User: What chemical problem does a binder face on this site of bacterial non-heme chloroperoxidase?

Advisor: It must cover hydrophobic patches on several helices and satisfy the backbone hydrogen-bonding groups of a strand edge, without stranding polar groups away from water. All structures and binding effects here are computed, not measured.

User: The target sequence is: MRFSTAFARRADNRAQFFVDVPAGPFYGFNRPGATVHQGVIHNWWRQGMMGSAKAHYDGIKAFSETDQTEDLRAISVPTLVLHGEDDQIVPIADSAHKSIELLKNGTLKTYPGFSHGMLTVNADVLNADLLAFVRG

The starting minibinder, with 74 residues, is: SWEVEIRDDPFTDLDPDARLVIVNATPGLALNANAKRKKLVLYPSKESADDPFHRILRAALRRNFREIAKELDS

The predicted pose of the binder on its target:
């Protein structure tokens, strides 16, 4: 799984990085016609500035280097994989498409136009799908 | 009523009656739902992981799953 190093390098100004990520690729606010929610951007920035530079580095490293292959192969319960097709942080081809091939009893649902932050900005759609899956 | 728990590891101790959801293929970002026991287990990445990507997604998952638990109780 690849995390974009372009975003990490532009974080020479850490405060600006924590604005640029949520204002752009994290929520899909960089797309033409997007409805931009400033409160969402400010909250993301706040969360980022509360963390240390080491925590930021450690999080990217863990994300980039964690291999879930054997964990996913061991799962036998019904498993739903949810992923936004326009996820610019974790590209779907590098992640969910591979995860679904490893799962014994997996179902993949993708969301055209949805971003990495879809749980927040598309909560109504995501909650409905989660509820339906829990009910079975 | 449905109970929400938080655990550190999403892939161990899975009840055979459980259903698992993995969101955005992010490590530790999973929901274990068990209707027989009326339990939702949230598996965030570790609470000590302070990077904003995981913290934001974990907070969103907690909020969404508590909303779902309320709907399941209705």
């Amino acid at each position: 799984m690849r995390f974009s190093t372009a975003f990490a390098r532009r974080a020479d100004n850490r405060a600006q990085f924590f604005v640029d990520v949520p204002a752009g690729p994290f929520y899909g606010f960089n797309r033409p016609g997007a409805t931009v929610h400033q409160g969402v951007i400010h909250n993301w920035w706040r969360q980022g500035m509360m963390g240390s530079a080491k925590a930021h580095y450690d999080g990217i490293k863990a994300f980039s280097e964690t291999d879930q292959t054997e964990d996913l192969r061991a799962i036998s319960v019904p498993t739903l994989v949810l992923h936004g097709e326009d996820d610019q942080i974790v590209p779907i081809a590098d992640s969910a498409h591979k995860s679904i091939e490893l799962l014994k009893n997996g179902t993949l649902k993708t969301y055209p136009g949805f971003s990495h932050g879809m749980l927040t900005v598309n909560a109504d759609v995501l909650n409905a799908d989660l509820l339906a899956f829990v009910r079975g | 009523s449905w109970e929400v728990e938080i655990r550190d590891d999403p892939f161990t101790d899975l009840d055979p009656d459980a259903r698992l959801v993995i969101v955005n293929a992010t490590p530790g970002l999973a929901l274990n739902a068990n209707a027989k026991r009326k339990k939702l287990v949230l598996y965030p990445s570790k609470e000590s992981a302070d990077d904003p990507f995981h913290r934001i997604l974990r907070a969103a998952l907690r909020r969404n799953f508590r909303e779902i638990a309320k709907e399941l109780d209705s």

Is the binder variant A25L, F53W, L61R a predicted upgrade or downgrade for binding?

Advisor: A predicted downgrade. Binder Leu61 rests against target Leu119, whereas arginine finds no lasting partner. Binder Trp53 keeps much of phenylalanine's aromatic pocket but loses target Phe3 and Ile89, and Leu25 still meets target Ser95. Replacing a hydrophobic contact with a charge may be the cost.

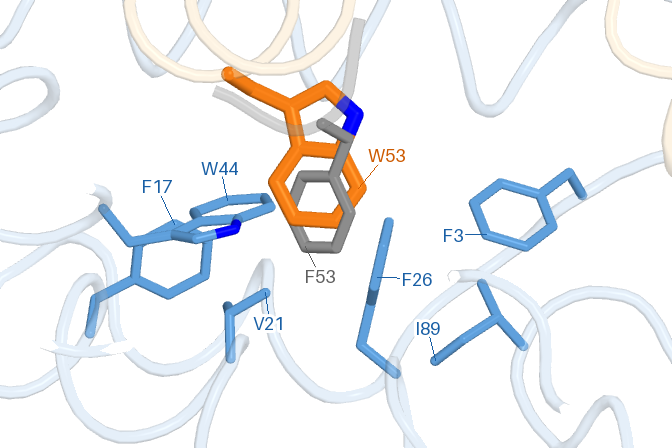
F53W near target Phe3, Phe26, Trp44 and Ile89, with the old side chain gray, the new one orange and target residues blue. Throughout, dashed lines are the polar contacts of just the one model drawn; only those that persist from model to model count as bonds in the text.

User: If we make F11Y and F53W, do we lose predicted affinity?

Advisor: No, predicted affinity holds, and the start remains the best design so far. Binder Trp53 now reaches target Phe63 and hydrogen-bonds to His56, while Tyr11 keeps target Asp71 and Ile75 but loses Gln68. Tryptophan alone therefore seems unlikely to explain the previous decline.

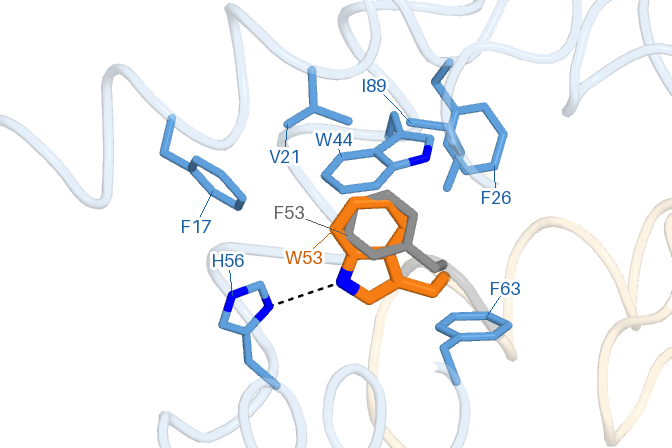
F53W among target Phe26, Trp44, His56 and Phe63.

User: Where does A35G, N64P, F65M stand against the best design so far?

Advisor: Behind it in predicted binding. Binder Asn64 hydrogen-bonds to target Asn127 and the Leu119 backbone. Proline makes neither bond and tends to disrupt helices, making it the likeliest cause. Binder positions 35 and 65 have no consistent target contact before or after.

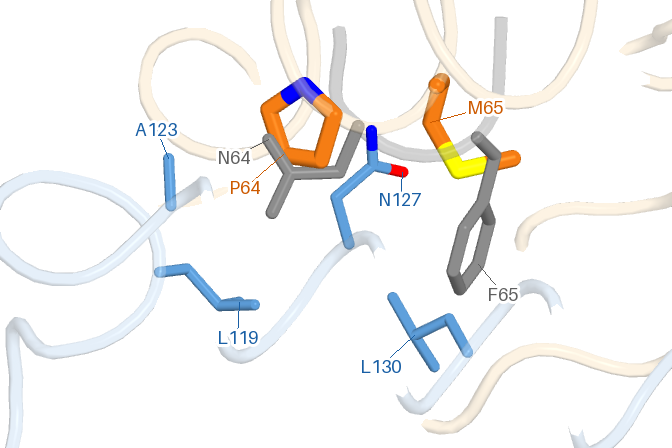
N64P and F65M near target Leu119, Asn127 and Leu130.

User: Is A18L, R55Y, N64E an upgrade or a downgrade?

Advisor: A predicted downgrade. Binder Glu64 still bonds to target Asn127 but, lacking a side-chain donor, loses the bond to the Leu119 backbone. Tyr55 stays against target Gln47 without arginine's hydrogen bonds, and Leu18, like alanine, only grazes the target. Either polar loss could matter.

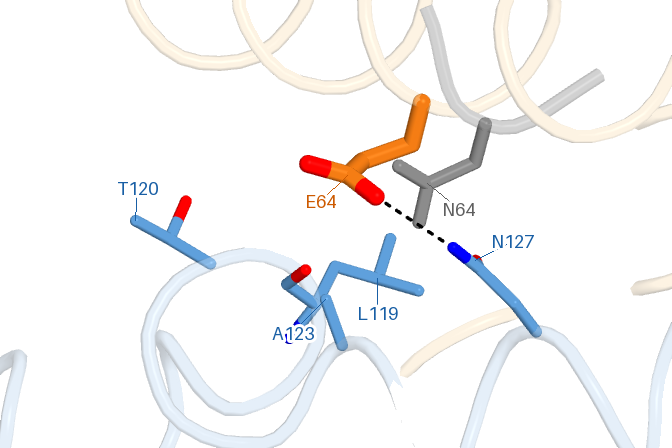
N64E beside target Leu119 and Asn127.

User: Do W2V, F11L and A60T cost affinity?

Advisor: No, predicted affinity is kept, though the mutations are not adopted. Binder Val2 gives up tryptophan's contact with target Val134, Leu11 retains only target Ile75, and Thr60 still meets target Leu119. The two large aromatics appear dispensable here.

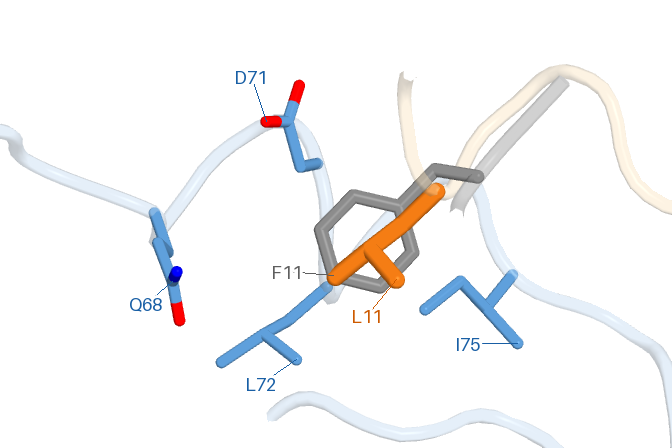
F11L near target Gln68, Asp71 and Ile75.

User: Where does R19Y, T26W, I68M stand?

Advisor: Behind the best design so far, by prediction. Binder Tyr19 adds target Pro78, Trp26 leaves target Phe63 for Gln68, Asp71 and Leu72, and Met68 keeps isoleucine's partners, target Leu130 and Leu131. The larger side chains find neighbors, so the contacts offer no clear explanation.

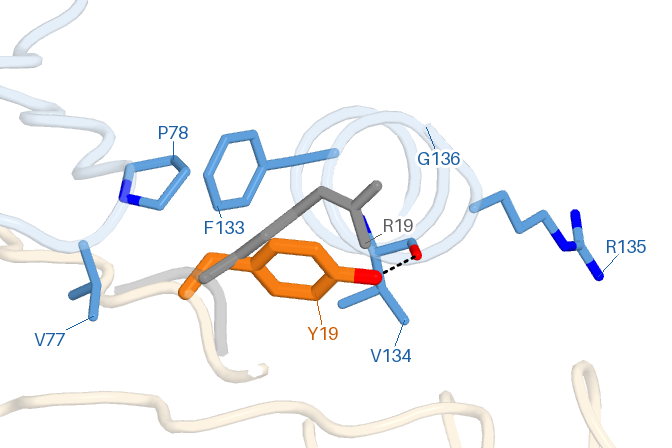
R19Y near target Pro78, Phe133 and Val134.

User: Is W2Y, F53W, L61M an upgrade or a downgrade?

Advisor: Neither; it is a predicted sideways move and is set aside. Binder Tyr2 loses target Val134, and Trp53 again bonds to target His56. Met61 preserves the contact with target Leu119 that arginine lost, suggesting this spot suits a nonpolar side chain.

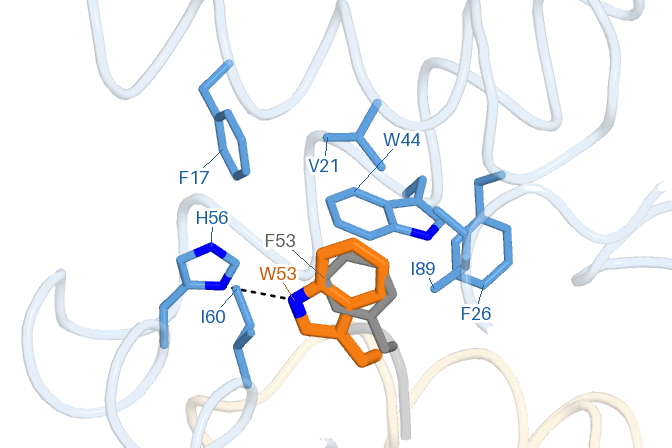
F53W among target Phe26, Trp44, His56 and Ile60.

User: If we make A18L, P27E and I68E, do we lose affinity?

Advisor: Yes, predicted affinity falls sharply, and no reliable binding arrangement emerges. Binder Ile68 normally lies against target Leu130 and Leu131, and Pro27 against target Phe63 and Gln68. Burying carboxylates there would plausibly be costly, but neither can be separated from the other or from A18L.

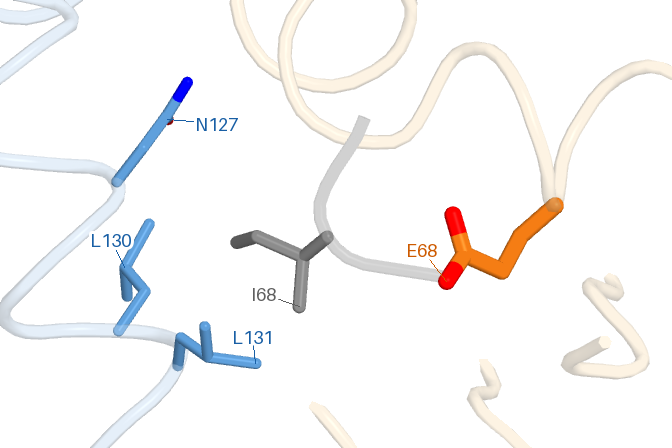
I68E near target Asn127, Leu130 and Leu131, with the variant superimposed on the earlier design's pose.

User: Where does I22N, L72V stand?

Advisor: Level with the best design so far in predicted binding, so it is not kept. Binder Asn22 loses isoleucine's contact with target Thr79 but retains the backbone hydrogen bonds to Leu80 and Leu82, which need no particular side chain. The shorter binder Val72 only brushes target Leu131 and Val134.

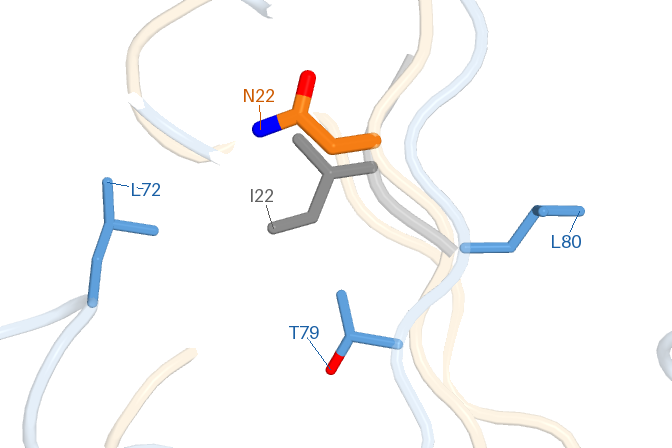
I22N beside target Thr79 and Leu80.

User: Is L40P, L57E, A60V an upgrade or a downgrade?

Advisor: A predicted downgrade. Binder Leu57 sits against target Phe26 and His116, while glutamate scarcely reaches Phe26. Val60 keeps target Leu119. A charge beside those rings is one likely cause. Another is binder Pro40, which lies off the interface but could disturb its own strand.

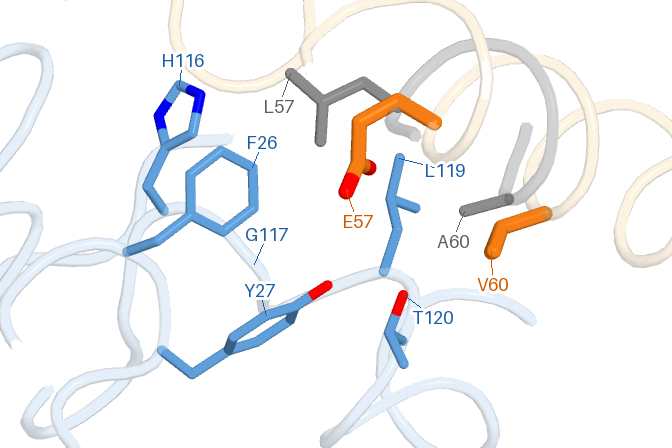
L57E and A60V near target Phe26, His116 and Leu119.

User: Do R19Q, I56V and E71L cost affinity?

Advisor: No, predicted affinity is about the same, and nothing carries forward. Binder Val56 keeps target Phe26, Trp44 and Gln47 despite being smaller. Gln19 shifts its hydrogen bond from the backbone of target Val134 to that of Phe133, and Leu71 retains glutamate's contacts.

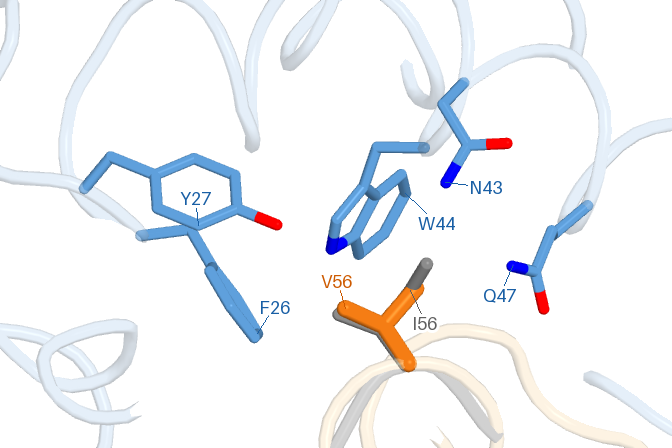
I56V against target Phe26, Trp44 and Gln47.

User: Where does D51F, P52K stand?

Advisor: Behind the best design so far in predicted binding. Binder Phe51 reaches beyond target Gly59 to Phe3, Ile60 and Phe63, but Lys52 loses proline's contact with target Trp44. Proline's compact ring may suit this aromatic surface at the start of the binder helix better than a flexible, charged chain.

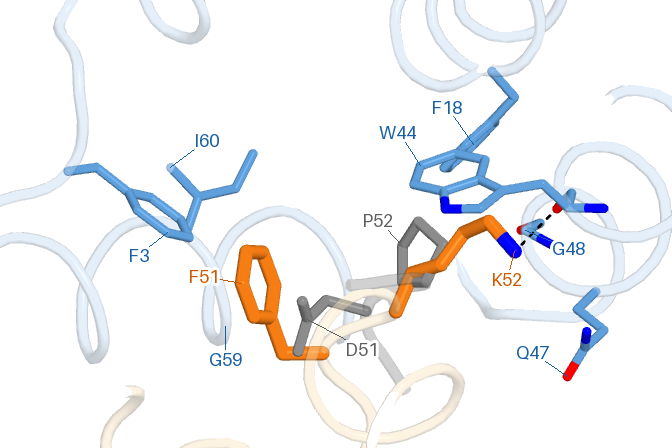
P52K and D51F near target Phe18, Trp44, Gly59 and Ile60.

User: Is F11N, P27G, F53S an upgrade or a downgrade?

Advisor: Neither; the prediction is a sideways move, and it is not adopted. Binder Asn11 leaves the target, Gly27 loses target Phe63, and Ser53 meets only target Phe26 and Tyr57. Phenylalanine's extensive contacts in that pocket may be worth less than they look.

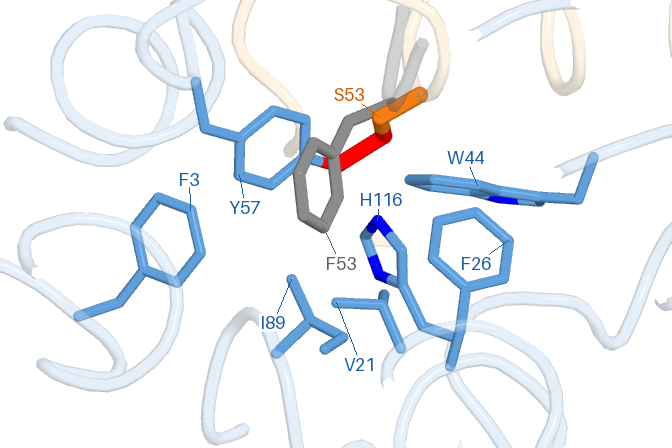
F53S near target Phe26, Trp44 and Tyr57.

User: If we make F11I, V21Y and N24D, do we lose affinity?

Advisor: Yes, predicted affinity falls. The binder docks differently, with all three positions out of contact. Binder Val21 normally nestles among target Leu82, Leu130 and Phe133, where tyrosine may be too bulky. Asp24 also lacks the side-chain donor that asparagine can offer the target His116 backbone.

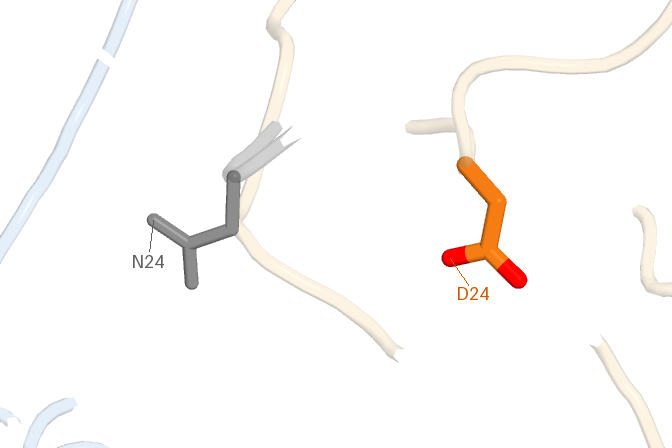
N24D, with the old binder superimposed on the new pose and no target residue close enough to draw.

User: Where does L20K, A25G stand?

Advisor: Ahead in predicted binding, so it becomes the best design so far. Binder Lys20 keeps leucine's contacts with target Ile75 and Thr79, presumably through its hydrocarbon stem, and the backbone bonds to Pro78 and Leu80. Gly25 gains backbone hydrogen bonds to target His83 and Ser95, perhaps because glycine allows a closer approach. Neither mutation is tested alone.

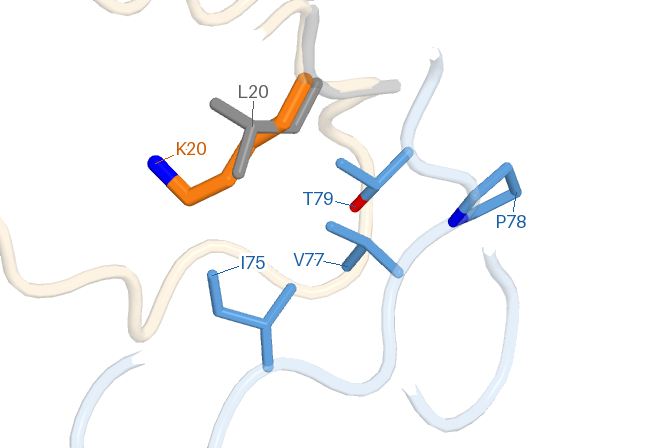
L20K beside target Ile75, Val77, Pro78 and Thr79.

User: On that new design, is D51E, I68Y an upgrade or a downgrade?

Advisor: A predicted downgrade. Binder Tyr68 keeps target Asn127 and Leu131 but loses Leu130, while position 51 moves from target His56 to Gly59. Isoleucine may fit the leucine pair better, consistent with the methionine and glutamate variants, though each carries other mutations.

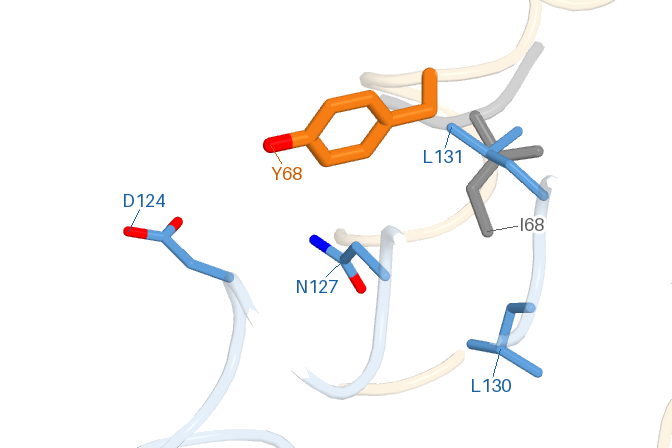
I68Y near target Asn127, Leu130 and Leu131.

User: Do A18D, N24P and F53S cost affinity?

Advisor: No, predicted affinity rises, and all three join the best design so far. Binder Pro24 trades asparagine's hydrogen bonds to target Leu82 and His116 for contact with His83 and Val90, and may stiffen the loop. Asp18 settles against target Val77, while Ser53 largely vacates the aromatic pocket. The credit cannot be divided.

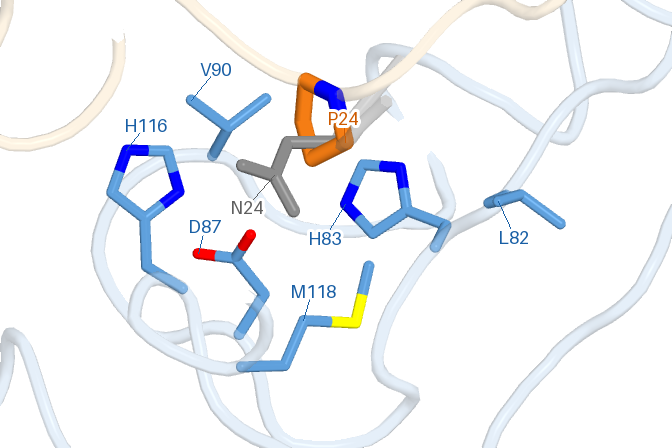
N24P near target Leu82, His83, Val90 and His116.

User: Where does F11L, R19Y, V23I stand against that design?

Advisor: Behind it in predicted binding. Binder Tyr19 adds target Pro78 but loses arginine's bond to the Phe133 backbone. Leu11 loses its hold, Ile23 swaps target Leu82 for Leu119, and binder Asn64 stops bonding to target Asn127. Both Tyr19 variants fare worse, though the earlier one keeps a hydrogen bond, so the cause is uncertain.

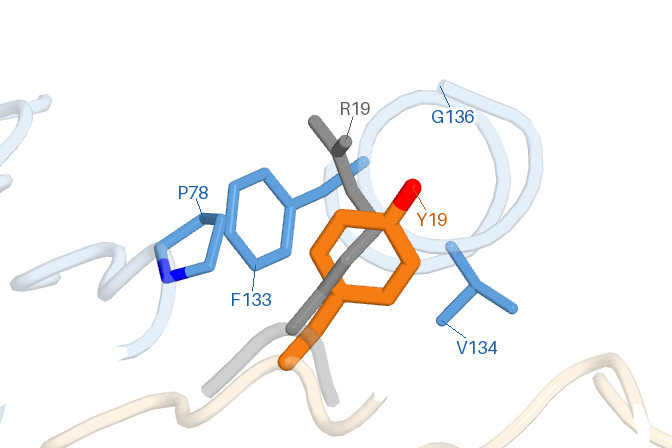
R19Y near target Pro78 and Phe133.

User: Is L14P, G28A, D73N an upgrade or a downgrade?

Advisor: A predicted upgrade, and all three are kept. Binder Ala28 just grazes target Gln68, and positions 14 and 73 have no lasting target contact before or after. The contacts do not explain the gain, although proline and alanine might steady the loops.

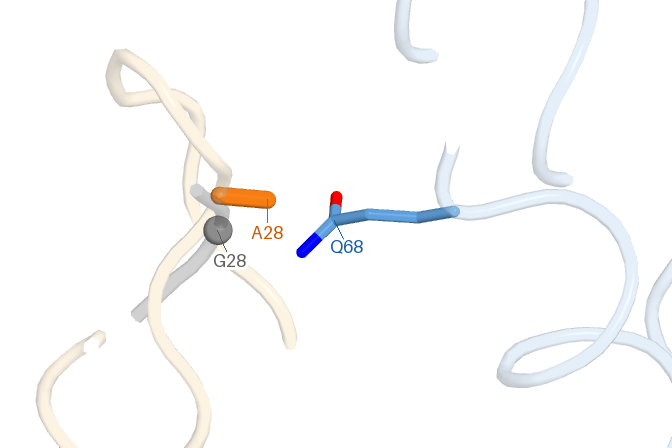
G28A near target Gln68.

User: Which design is best overall?

Advisor: That last variant, carrying L14P, A18D, L20K, N24P, A25G, G28A, F53S and D73N. It is predicted to bind far better than the start, with a confidently modelled interface.

Its sequence is: SWEVEIRDDPFTDPDPDDRKVIVPGTPALALNANAKRKKLVLYPSKESADDPSHRILRAALRRNFREIAKELNS

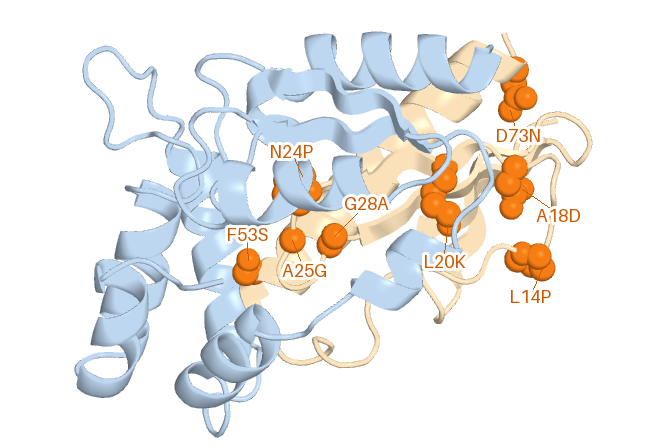
The final complex, with the target pale blue, the binder pale orange and side chains that differ from the start as orange spheres.

User: What does this target want from a binder?

Advisor: The predictions favor a binder strand pairing through positions 20 and 22 with target Pro78, Leu80 and Leu82. Between them, compact Val21 fits against target Leu82, Leu130 and Phe133. Lys20, Pro24 and Gly25 all arrive in improved variants.

Along the binder helix, they favor nonpolar side chains: Pro52 and Ile56 or Val56 by target Trp44, Leu57 by Phe26, Leu61 or Met61 by Leu119, and Ile68 by Leu130 and Leu131. Binder Asn64 supplies a donor for the target Leu119 backbone. Position 53 needs no aromatic ring.

They disfavor charges at binder positions 27, 52, 57, 61 and 68, tyrosine at 19, 21 and 68, and proline or glutamate at 64. Since every variant combines mutations, each of these preferences is an inference.